# Changing a nanobody against a ribbon-helix-helix antitoxin protein

Our target was the antitoxin component of a toxin-antitoxin system from Ruminococcus, a ribbon-helix-helix domain protein.

Target sequence: MKKFTAYDIEWDVEIDEVYEIFSKMTAHNAAEVLTISEKEYSAMGINEKHELIRDRIHHNRISASDIADLPETVEIPAEFGIVSEKDNMEDVTDWLSDKYGYCINGYKVKEM

The binder was a nanobody, numbered here simply by position along the chain.

Starting nanobody: EVQLVESGGGLVQAGGSLRLSCVASGITSKLSFMAWYRQPPGNERDWVATINYDGITYADSVKGRFTVSRDNAKNTLYLQMNSLEPEDTATYYCWDIVREIWGQGTLVTVSS

The predicted pose of the binder on its target:
Amino acid sequence: MKKFTAYDIEWDVEIDEVYEIFSKMTAHNAAEVLTISEKEYSAMGINEKHELIRDRIHHNRISASDIADLPETVEIPAEFGIVSEKDNMEDVTDWLSDKYGYCINGYKVKEM
Amino acid sequence: EVQLVESGGGLVQAGGSLRLSCVASGITSKLSFMAWYRQPPGNERDWVATINYDGITYADSVKGRFTVSRDNAKNTLYLQMNSLEPEDTATYYCWDIVREIWGQGTLVTVSS
Repeated sequence: MKKFTAYDIEWDVEIDEVYEIFSKMTAHNAAEVLTISEKEYSAMGINEKHELIRDRIHHNRISASDIADLPETVEIPAEFGIVSEKDNMEDVTDWLSDKYGYCINGYKVKEM
Repeated sequence: EVQLVESGGGLVQAGGSLRLSCVASGITSKLSFMAWYRQPPGNERDWVATINYDGITYADSVKGRFTVSRDNAKNTLYLQMNSLEPEDTATYYCWDIVREIWGQGTLVTVSS
């Protein structure tokens, strides 16, 4: 039986979700992730921290999907009955979004 | 449940090499923000190396001798240690920066 993979999954992660994840980190670890000194980060107000986070995402220094612990590749369960990369993927998309809790902007499918 | 498990430690003579592994379970994203630390007997944990989107940075004491690599398909972070010195004797830990999780450690002993 043919098996298929969803890959290059583009998750739609709301920026407020990313802010919340950073707010739960220690200043030390947040500074490490954002590539800034702990001293400078701790001196920032909340709006400055949010601007820094947006800047790092915009310049591809961090990935919102990695911060949210979202996969780039997922094996498609055989129960969906996919037999071709060109099949309708609406049910797969809904399943992915339900499973991980985020909307999806797009992904590709390949035979394994 | 998120866990990090280090392995590959042991006894090695000075000038020798070891490769440490850190296997992550319960993490679905790439291992994008990870670090290696070490704790020499009777001392504090010292930073060894950090991996992020900008690349890999190393402590001065290990530059040119240690190399970090990652295999996202296996959810594994590696530390290749060459030209080992007695001063490298320590328990080595991997650290997930975003999730703030330590592994249990693997002991490396370098004899003269």

Nothing here was measured in a laboratory: the structures are computed models, and each effect was called from a structure prediction model's own scoring of the interface.

## S29L

The first mutation fell in the binder's first CDR loop. Ser29 sat against the target's Asp66 and Asp69, with both its backbone and its side chain hydrogen-bonded to Asp69. The mutant put leucine there.

S29L, compared with the running best, was predicted to reduce affinity for the target severely, so the starting design stayed in place. The model settled on no trustworthy binding arrangement, so there were no new contacts to read. A likely reason is that leucine's oily side chain cannot hydrogen-bond, a poor match for two acidic residues.

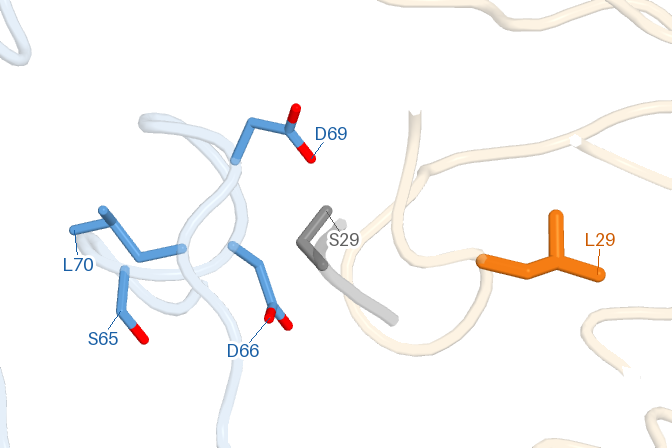
Close-up of S29L, with the old side chain gray, the new one orange, and target residues including Asp66 and Asp69 blue. The close-ups each come from a single predicted structure, whose polar contacts are dashed; the text goes by what most predictions agree on, which may be fewer bonds.

## T28W + I97M

Next came a pair. Binder Thr28, in CDR1, hydrogen-bonded to target Asp69 through both backbone and side chain. Binder Ile97, in CDR3, rested on Asn29, Glu32 and Val33 of a target helix. They became tryptophan and methionine.

Should T28W + I97M be adopted, the model expected the target to be held far more weakly. The pair was dropped. Again the prediction gave no dependable pose. Tryptophan's bulk may have disturbed the polar contact with Asp69, but the two mutations came together, and neither can be blamed alone.

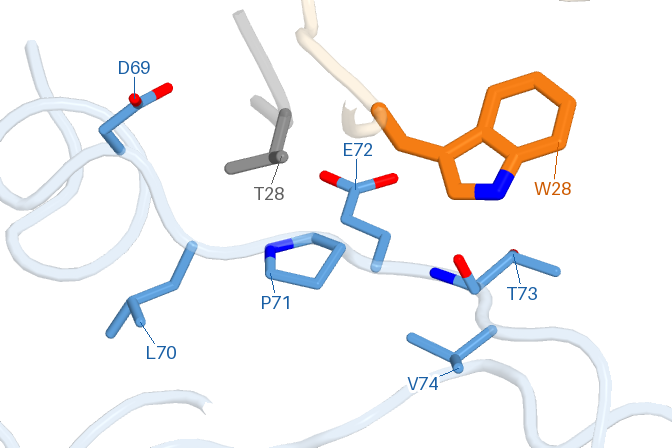
Close-up of T28W, with target residues Asp69, Leu70, Pro71 and Glu72 among those drawn.

## N52K + I97Y

This mutant changed CDR2 and CDR3 together. Binder Asn52 only grazed the target's Glu32 and Thr35, while Ile97 still lay on Asn29, Glu32 and Val33. Lysine and tyrosine replaced them.

Provided N52K + I97Y was present, the binder's hold on the target was predicted to tighten, and the pair became the running best. Lys52 now formed a salt bridge with Glu32 and hydrogen-bonded to Thr35. Tyr97 kept its place against Asn29 and Glu32. A positive charge meeting a negative one probably helped, though the pair leaves tyrosine's share unknown.

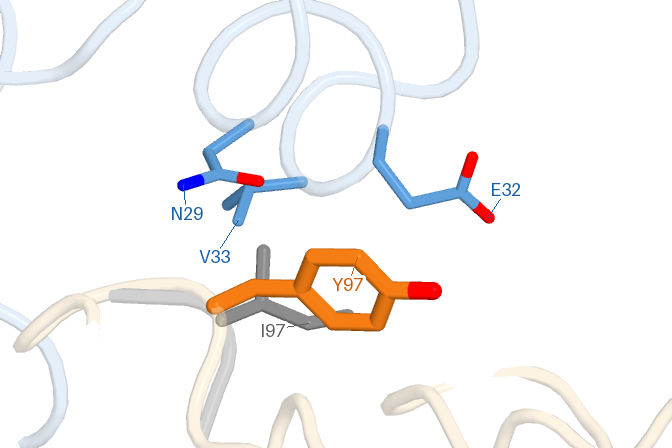
Close-up of I97Y beside target residues Asn29, Glu32 and Val33.

## Y97M + E100Q

Both mutations here were in CDR3. The newly installed Tyr97 packed on the target's Asn29 and Glu32. Glu100 touched Met25, Thr26 and Asn29, with hydrogen bonds to the last two. The mutant carried methionine and glutamine instead.

Consider Y97M + E100Q, which by the prediction tended to worsen binding, a plain loss. The running best stood. Gln100 kept a good set of hydrogen bonds and added one to the backbone of target Lys24. Met97 shifted its packing to Val33. Losing the aromatic ring at 97 may have cost more than glutamine returned, but the pair does not prove it.

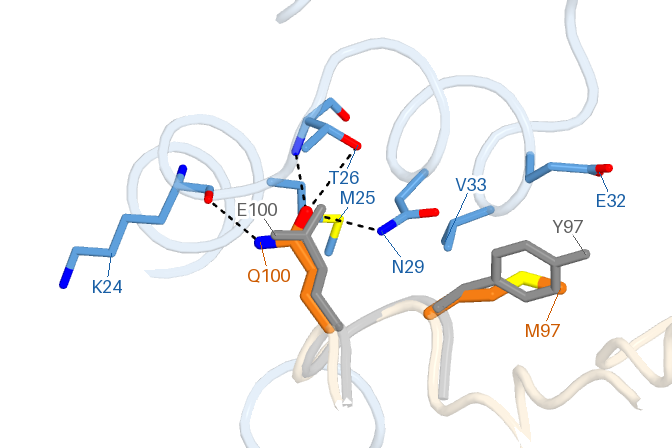
Close-up of Y97M and E100Q, with target residues Lys24, Met25, Thr26, Asn29, Glu32 and Val33.

## F33I + K52R

Phe33, in the binder's CDR1, packed on target Val33 and Ile62, two greasy residues. Lys52 held Glu32 by its salt bridge and also reached Thr35. The mutant swapped in isoleucine and arginine.

The F33I + K52R mutation was predicted to compromise affinity for the target badly, and it was set aside. No pose could be relied on. Arginine keeps the positive charge, so charge alone does not account for the fall. The smaller, non-aromatic isoleucine may have filled the greasy patch less well, but that remains a guess.

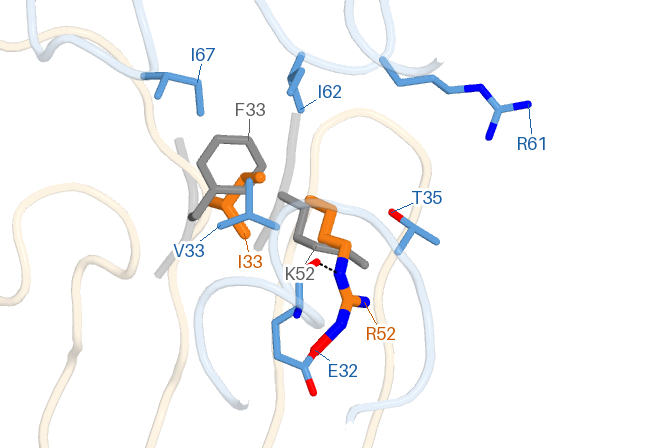
Close-up of F33I and K52R, with target residues including Glu32, Val33, Thr35 and Ile62.

## T28W alone

Tryptophan at 28 now came by itself. In the running best, binder Thr28 still made its backbone and side-chain hydrogen bonds to target Asp69.

T28W, compared with the running best, was predicted to reduce affinity for the target, and it was not kept. This time there was a pose to inspect. Trp28 lay on the target's Pro71 and Tyr100, but its hydrogen bonds to Asp69 were gone, and neighboring Ser29 lost several contacts with Asp66 and Asp69. The new greasy contact probably did not repay the lost polar ones.

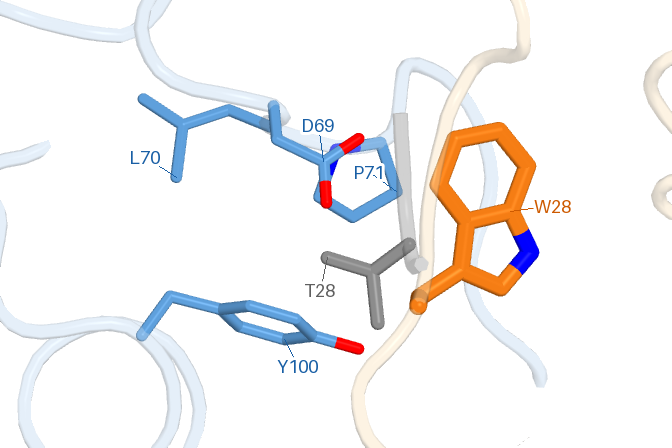
Close-up of T28W beside target residues Asp69, Leu70, Pro71 and Tyr100.

## I27Y + R99W

Binder Ile27, in CDR1, made only marginal contact with target Asp69. Arg99, in CDR3, was more involved, lying against that same Asp69 in a salt bridge. Tyrosine and tryptophan took their places.

Should I27Y + R99W be adopted, the target was expected to be held much more weakly. The running best was unchanged. Tyr27 did no more than Ile27 had. Trp99 still touched Asp69 and made a hydrogen bond, but it had no charge to offer, and Ser29 lost its contacts with Asp66. The missing positive charge is the likeliest explanation, though the mutations were not separated.

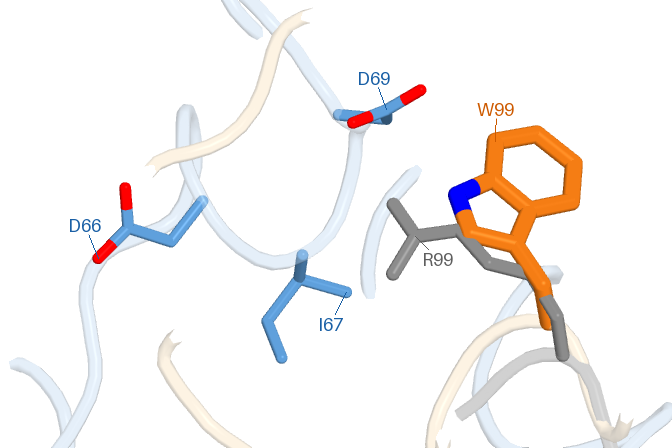
Close-up of R99W, with target residues Asp66, Ile67 and Asp69.

## S29R + F33Q

Both of these positions were in CDR1. Binder Ser29 hydrogen-bonded to Asp69 and the backbone of Asp66, and Phe33 packed on the target's Val33 and Ile62. The mutant had arginine and glutamine.

Provided S29R + F33Q was present, the binder's hold on the target was predicted to loosen greatly, so the pair was discarded. The model gave no credible pose. Polar glutamine is a poor partner for a greasy patch, which may be the trouble. Arginine's part cannot be judged from this pair.

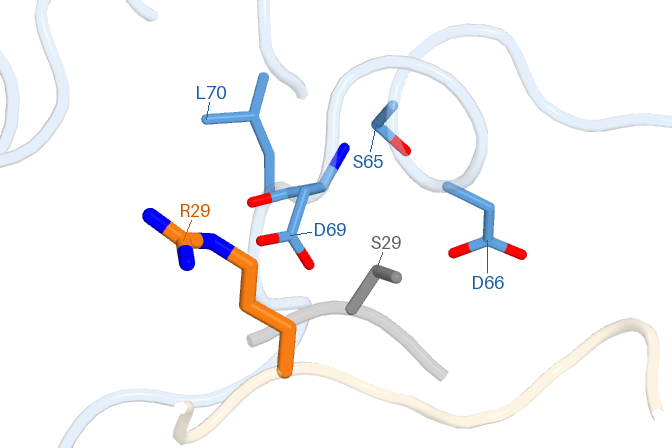
Close-up of S29R laid onto the earlier design's pose, with target residues Ser65, Asp66, Asp69 and Leu70.

## V98I + E100Q

Back in CDR3, binder Val98 packed on target Ile67. Glu100 had its contacts with Met25, Thr26 and Asn29. Isoleucine and glutamine replaced them, the same glutamine seen earlier beside Y97M.

Consider V98I + E100Q, which by the prediction tended to improve binding. It was carried forward as the running best. Ile98 reached Met25 as well as Ile67, and Gln100 hydrogen-bonded to Asn29 and to the backbones of Lys24 and Thr26. Tyr97's backbone also gained a hydrogen bond to Asn29. Isoleucine's slightly larger greasy surface is a plausible help, but the pair shares the credit.

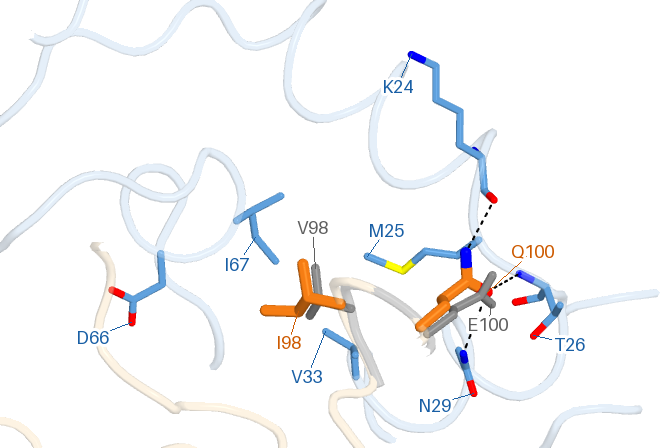
Close-up of V98I and E100Q, with target residues including Lys24, Met25, Asn29 and Ile67.

## Y97I + R99K

Two more CDR3 positions changed here. Binder Tyr97 packed on target Asn29 and Glu32, and Arg99 made a salt bridge with Asp69 and a hydrogen bond to the backbone of Asp66. Isoleucine, the starting residue at 97, returned, and lysine replaced arginine.

The Y97I + R99K mutation was predicted to compromise affinity for the target heavily, and it went no further. There was no reliable pose. Lysine preserves the positive charge, and isoleucine had been present in the starting design, so simple chemistry does not explain so large a fall.

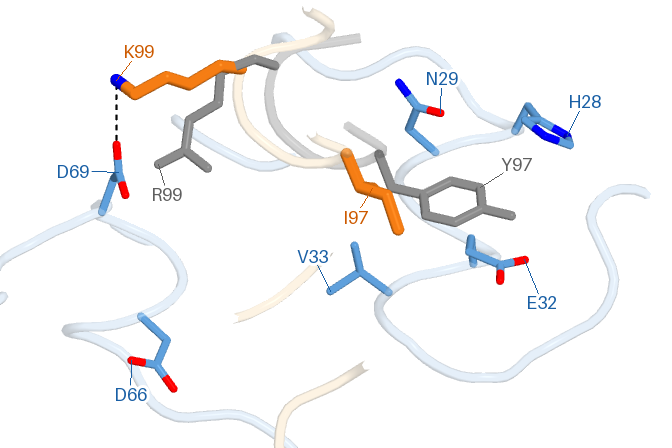
Close-up of Y97I and R99K, with target residues including Asn29, Glu32, Asp66 and Asp69.

## T28W on the updated design

Tryptophan at binder position 28 appeared once more, now with Ile98 and Gln100 in the background. Thr28 was still hydrogen-bonded to target Asp69.

T28W, compared with the running best, was predicted to reduce affinity for the target sharply. The threonine stayed. Trp28 touched only Pro71, and again the Asp69 hydrogen bonds disappeared, along with several made by Ser29. As before, the likely cost was polar contact traded for a large, mostly greasy ring.

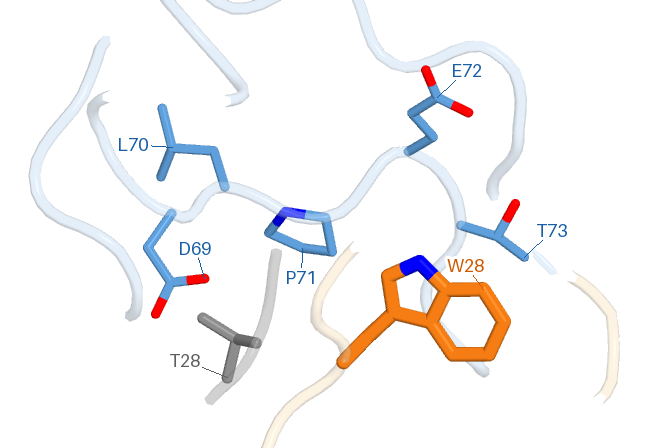
Close-up of T28W, with target residues Asp69, Leu70, Pro71, Glu72 and Thr73.

## Y53H

We move to CDR2. In this running best, binder Tyr53 came only into glancing contact with target Asn60 and Arg61. Histidine replaced it.

Should Y53H be adopted, the target was expected to be held about equally tightly. With nothing gained, the running best kept its tyrosine. His53 packed on Arg61 and hydrogen-bonded to the backbone of Asn60. Both side chains are aromatic and can hydrogen-bond, which may be why the exchange mattered so little.

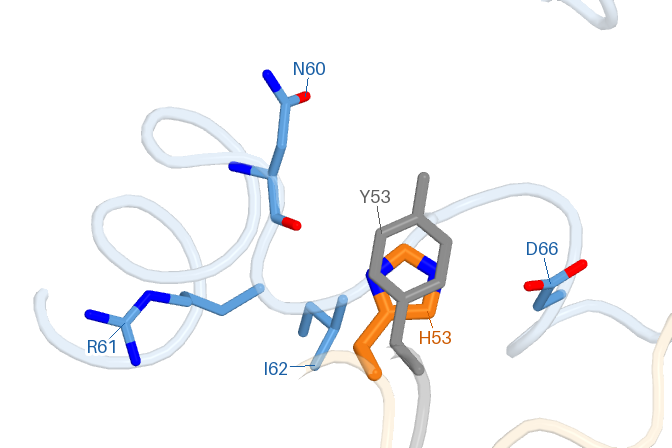
Close-up of Y53H beside target residues Asn60, Arg61, Ile62 and Asp66.

## Y53F + D54S

Tyr53 changed again, this time with its neighbor. Binder Asp54 made a salt bridge with target Arg61, close to where Tyr53 lightly touched the same residue. Phenylalanine and serine came in.

Provided Y53F + D54S was present, the binder's hold on the target was predicted to loosen, and the pair was left behind. Phe53 packed on Arg61, but Ser54 made no lasting contact with the target. Losing a negative charge opposite arginine probably hurt, although the loss of tyrosine's hydroxyl could also have contributed.

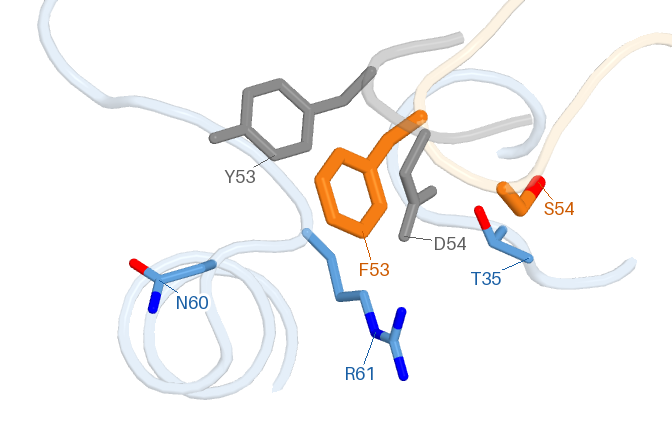
Close-up of Y53F and D54S, with target residues Thr35, Asn60 and Arg61.

## W95N

Binder Trp95, at the start of CDR3, lay against target Asn29. The mutant had asparagine there.

Consider W95N, which by the prediction tended to worsen binding. Trp95 was retained. Asn95 found no steady partner on the target. Phe33 and Tyr53 picked up contacts elsewhere, but Ser29 and Lys30 lost theirs with Asp66. The smaller side chain probably gave up useful contact surface, and the gains did not make up for it.

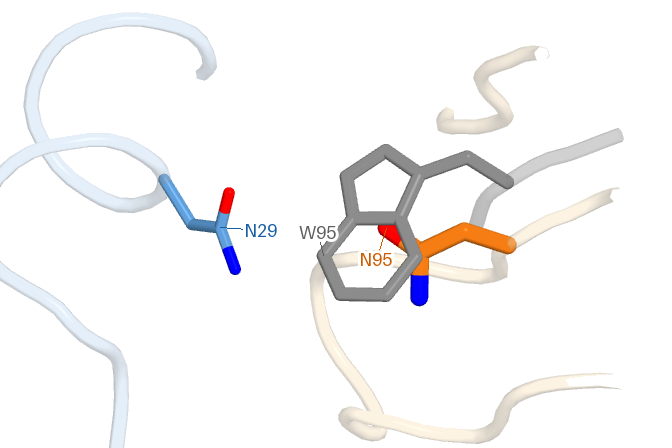
Close-up of W95N beside target residue Asn29.

## S29Y + K52E

Binder Ser29 hydrogen-bonded to Asp69 and to the backbone of Asp66. Lys52 made its salt bridge with Glu32 and a hydrogen bond to Thr35. Tyrosine and glutamate replaced them.

The S29Y + K52E mutation was predicted to compromise affinity for the target by a wide margin, and it was rejected. No trustworthy pose emerged. Glutamate at 52 sets a negative charge near the target's own Glu32, and that repulsion is a reasonable suspect, though tyrosine may have done harm too.

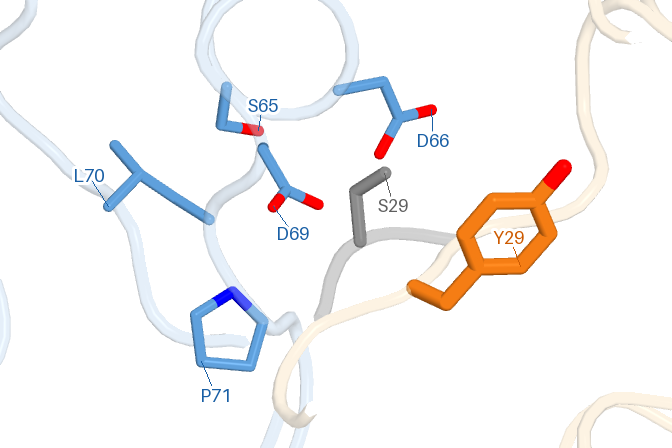
Close-up of S29Y laid onto the earlier design's pose, with target residues including Asp66, Asp69 and Pro71.

## K30Y

Binder Lys30, in CDR1, made salt bridges with two acidic target residues, Asp66 and Glu72. Tyrosine took its place.

K30Y, compared with the running best, was predicted to reduce affinity for the target, so lysine remained. Tyr30 still packed on Glu72, but both salt bridges were gone, and Arg99 no longer packed on Asp69. Tyrosine has no positive charge to set against this acidic patch, which fits the loss.

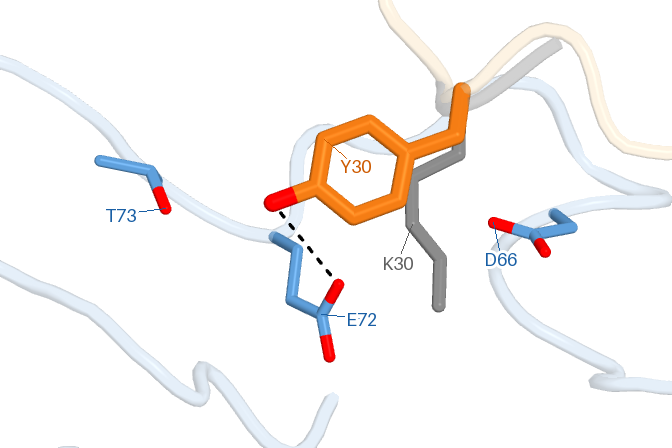
Close-up of K30Y beside target residues Asp66, Glu72 and Thr73.

## T28N

Position 28 came up again, with asparagine. Binder Thr28 had its familiar hydrogen bonds to target Asp69, from backbone and side chain.

Should T28N be adopted, the target was expected to be held more tightly. Asparagine joined the running best. Asn28 kept every one of those hydrogen bonds and also packed on Asp69, Leu70, Pro71 and Tyr100. A modest polar side chain probably allowed extra contact without giving up the bond to Asp69, as tryptophan had.

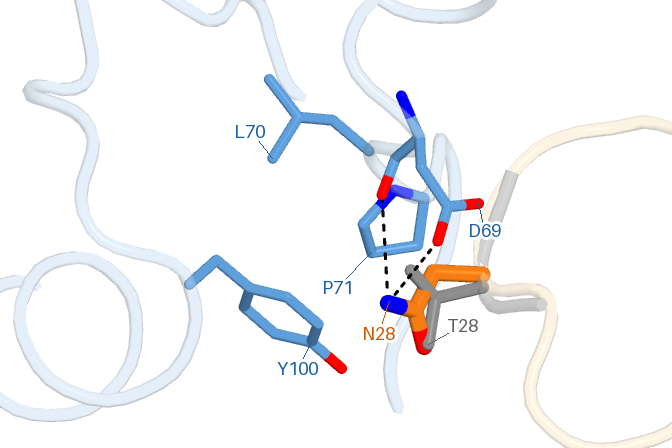
Close-up of T28N beside target residues Asp69, Leu70, Pro71 and Tyr100.

## S29R alone

Arginine at 29 returned, now without F33Q. Binder Ser29 packed on target Asp66 and Asp69 and hydrogen-bonded to Asp69.

Provided S29R was present, the binder's hold on the target was predicted to tighten, and arginine was carried forward. Arg29 formed a salt bridge with Asp69 while its backbone kept a hydrogen bond there. Tyr53 gained contacts with Ile62 and Ser63. In exchange, Lys30 lost its salt bridge with Asp66, and Asn28 lost one hydrogen bond. Positive charge beside two aspartates is the likely benefit. The earlier failure with F33Q therefore need not be laid on arginine, though the background had also changed.

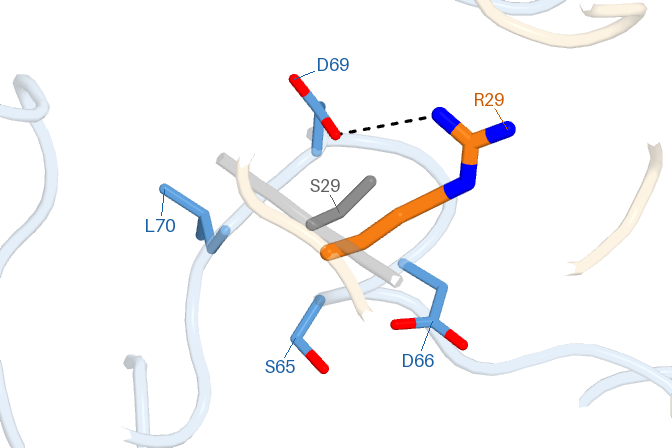
Close-up of S29R, with target residues Ser65, Asp66, Asp69 and Leu70.

## The final design

The last running best was the overall best, predicted to bind far better than the start, with a confidently modelled interface. It carried T28N, S29R, N52K, I97Y, V98I and E100Q.

Final nanobody: EVQLVESGGGLVQAGGSLRLSCVASGINRKLSFMAWYRQPPGNERDWVATIKYDGITYADSVKGRFTVSRDNAKNTLYLQMNSLEPEDTATYYCWDYIRQIWGQGTLVTVSS

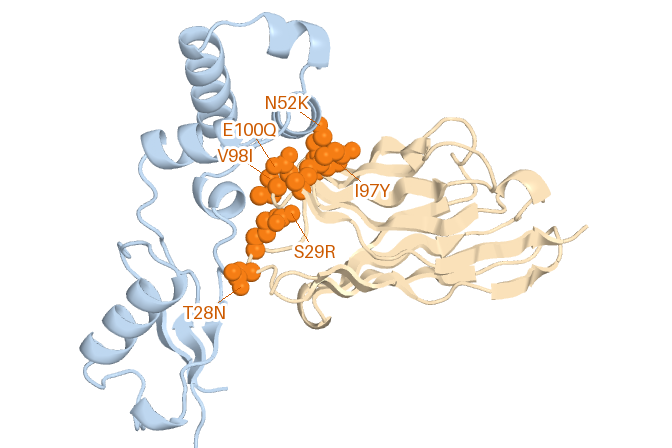
The whole final complex, with the target pale blue, the binder pale orange, and the side chains that differ from the start shown as orange spheres.

## What this target wants from a binder

The predictions favor a binder that answers the target's acidic patch, Asp66, Asp69 and Glu72, with positive charge. Lysine at 30 outdid tyrosine, and arginine at 29 outdid serine once tried alone. At 99, arginine is the safe choice: both replacements fell, but each had a partner, and lysine's failure shows that charge may not be enough. Position 28 favors a compact polar residue that holds Asp69, asparagine above threonine, and tryptophan should be avoided.

On the helix side, lysine at 52 suits Glu32. Arginine and glutamate there both failed in pairs, so the warning against them is tentative. Tryptophan at 95 is worth keeping against Asn29. Tyrosine at 97, isoleucine at 98 and glutamine at 100 belong to the best design, but they arrived in pairs, so their separate worth is unproven.

Phenylalanine at 33 fits the greasy patch of Val33 and Ile62. Its replacements failed only in company, yet there is no sign that a smaller or polar residue would do better. Position 53 accepts tyrosine or histidine, and Asp54 is best left alone near Arg61, with the caution that it was tested only alongside Y53F. Above all, the predictions advise against spending the polar contacts at Asp69 to gain a larger greasy surface.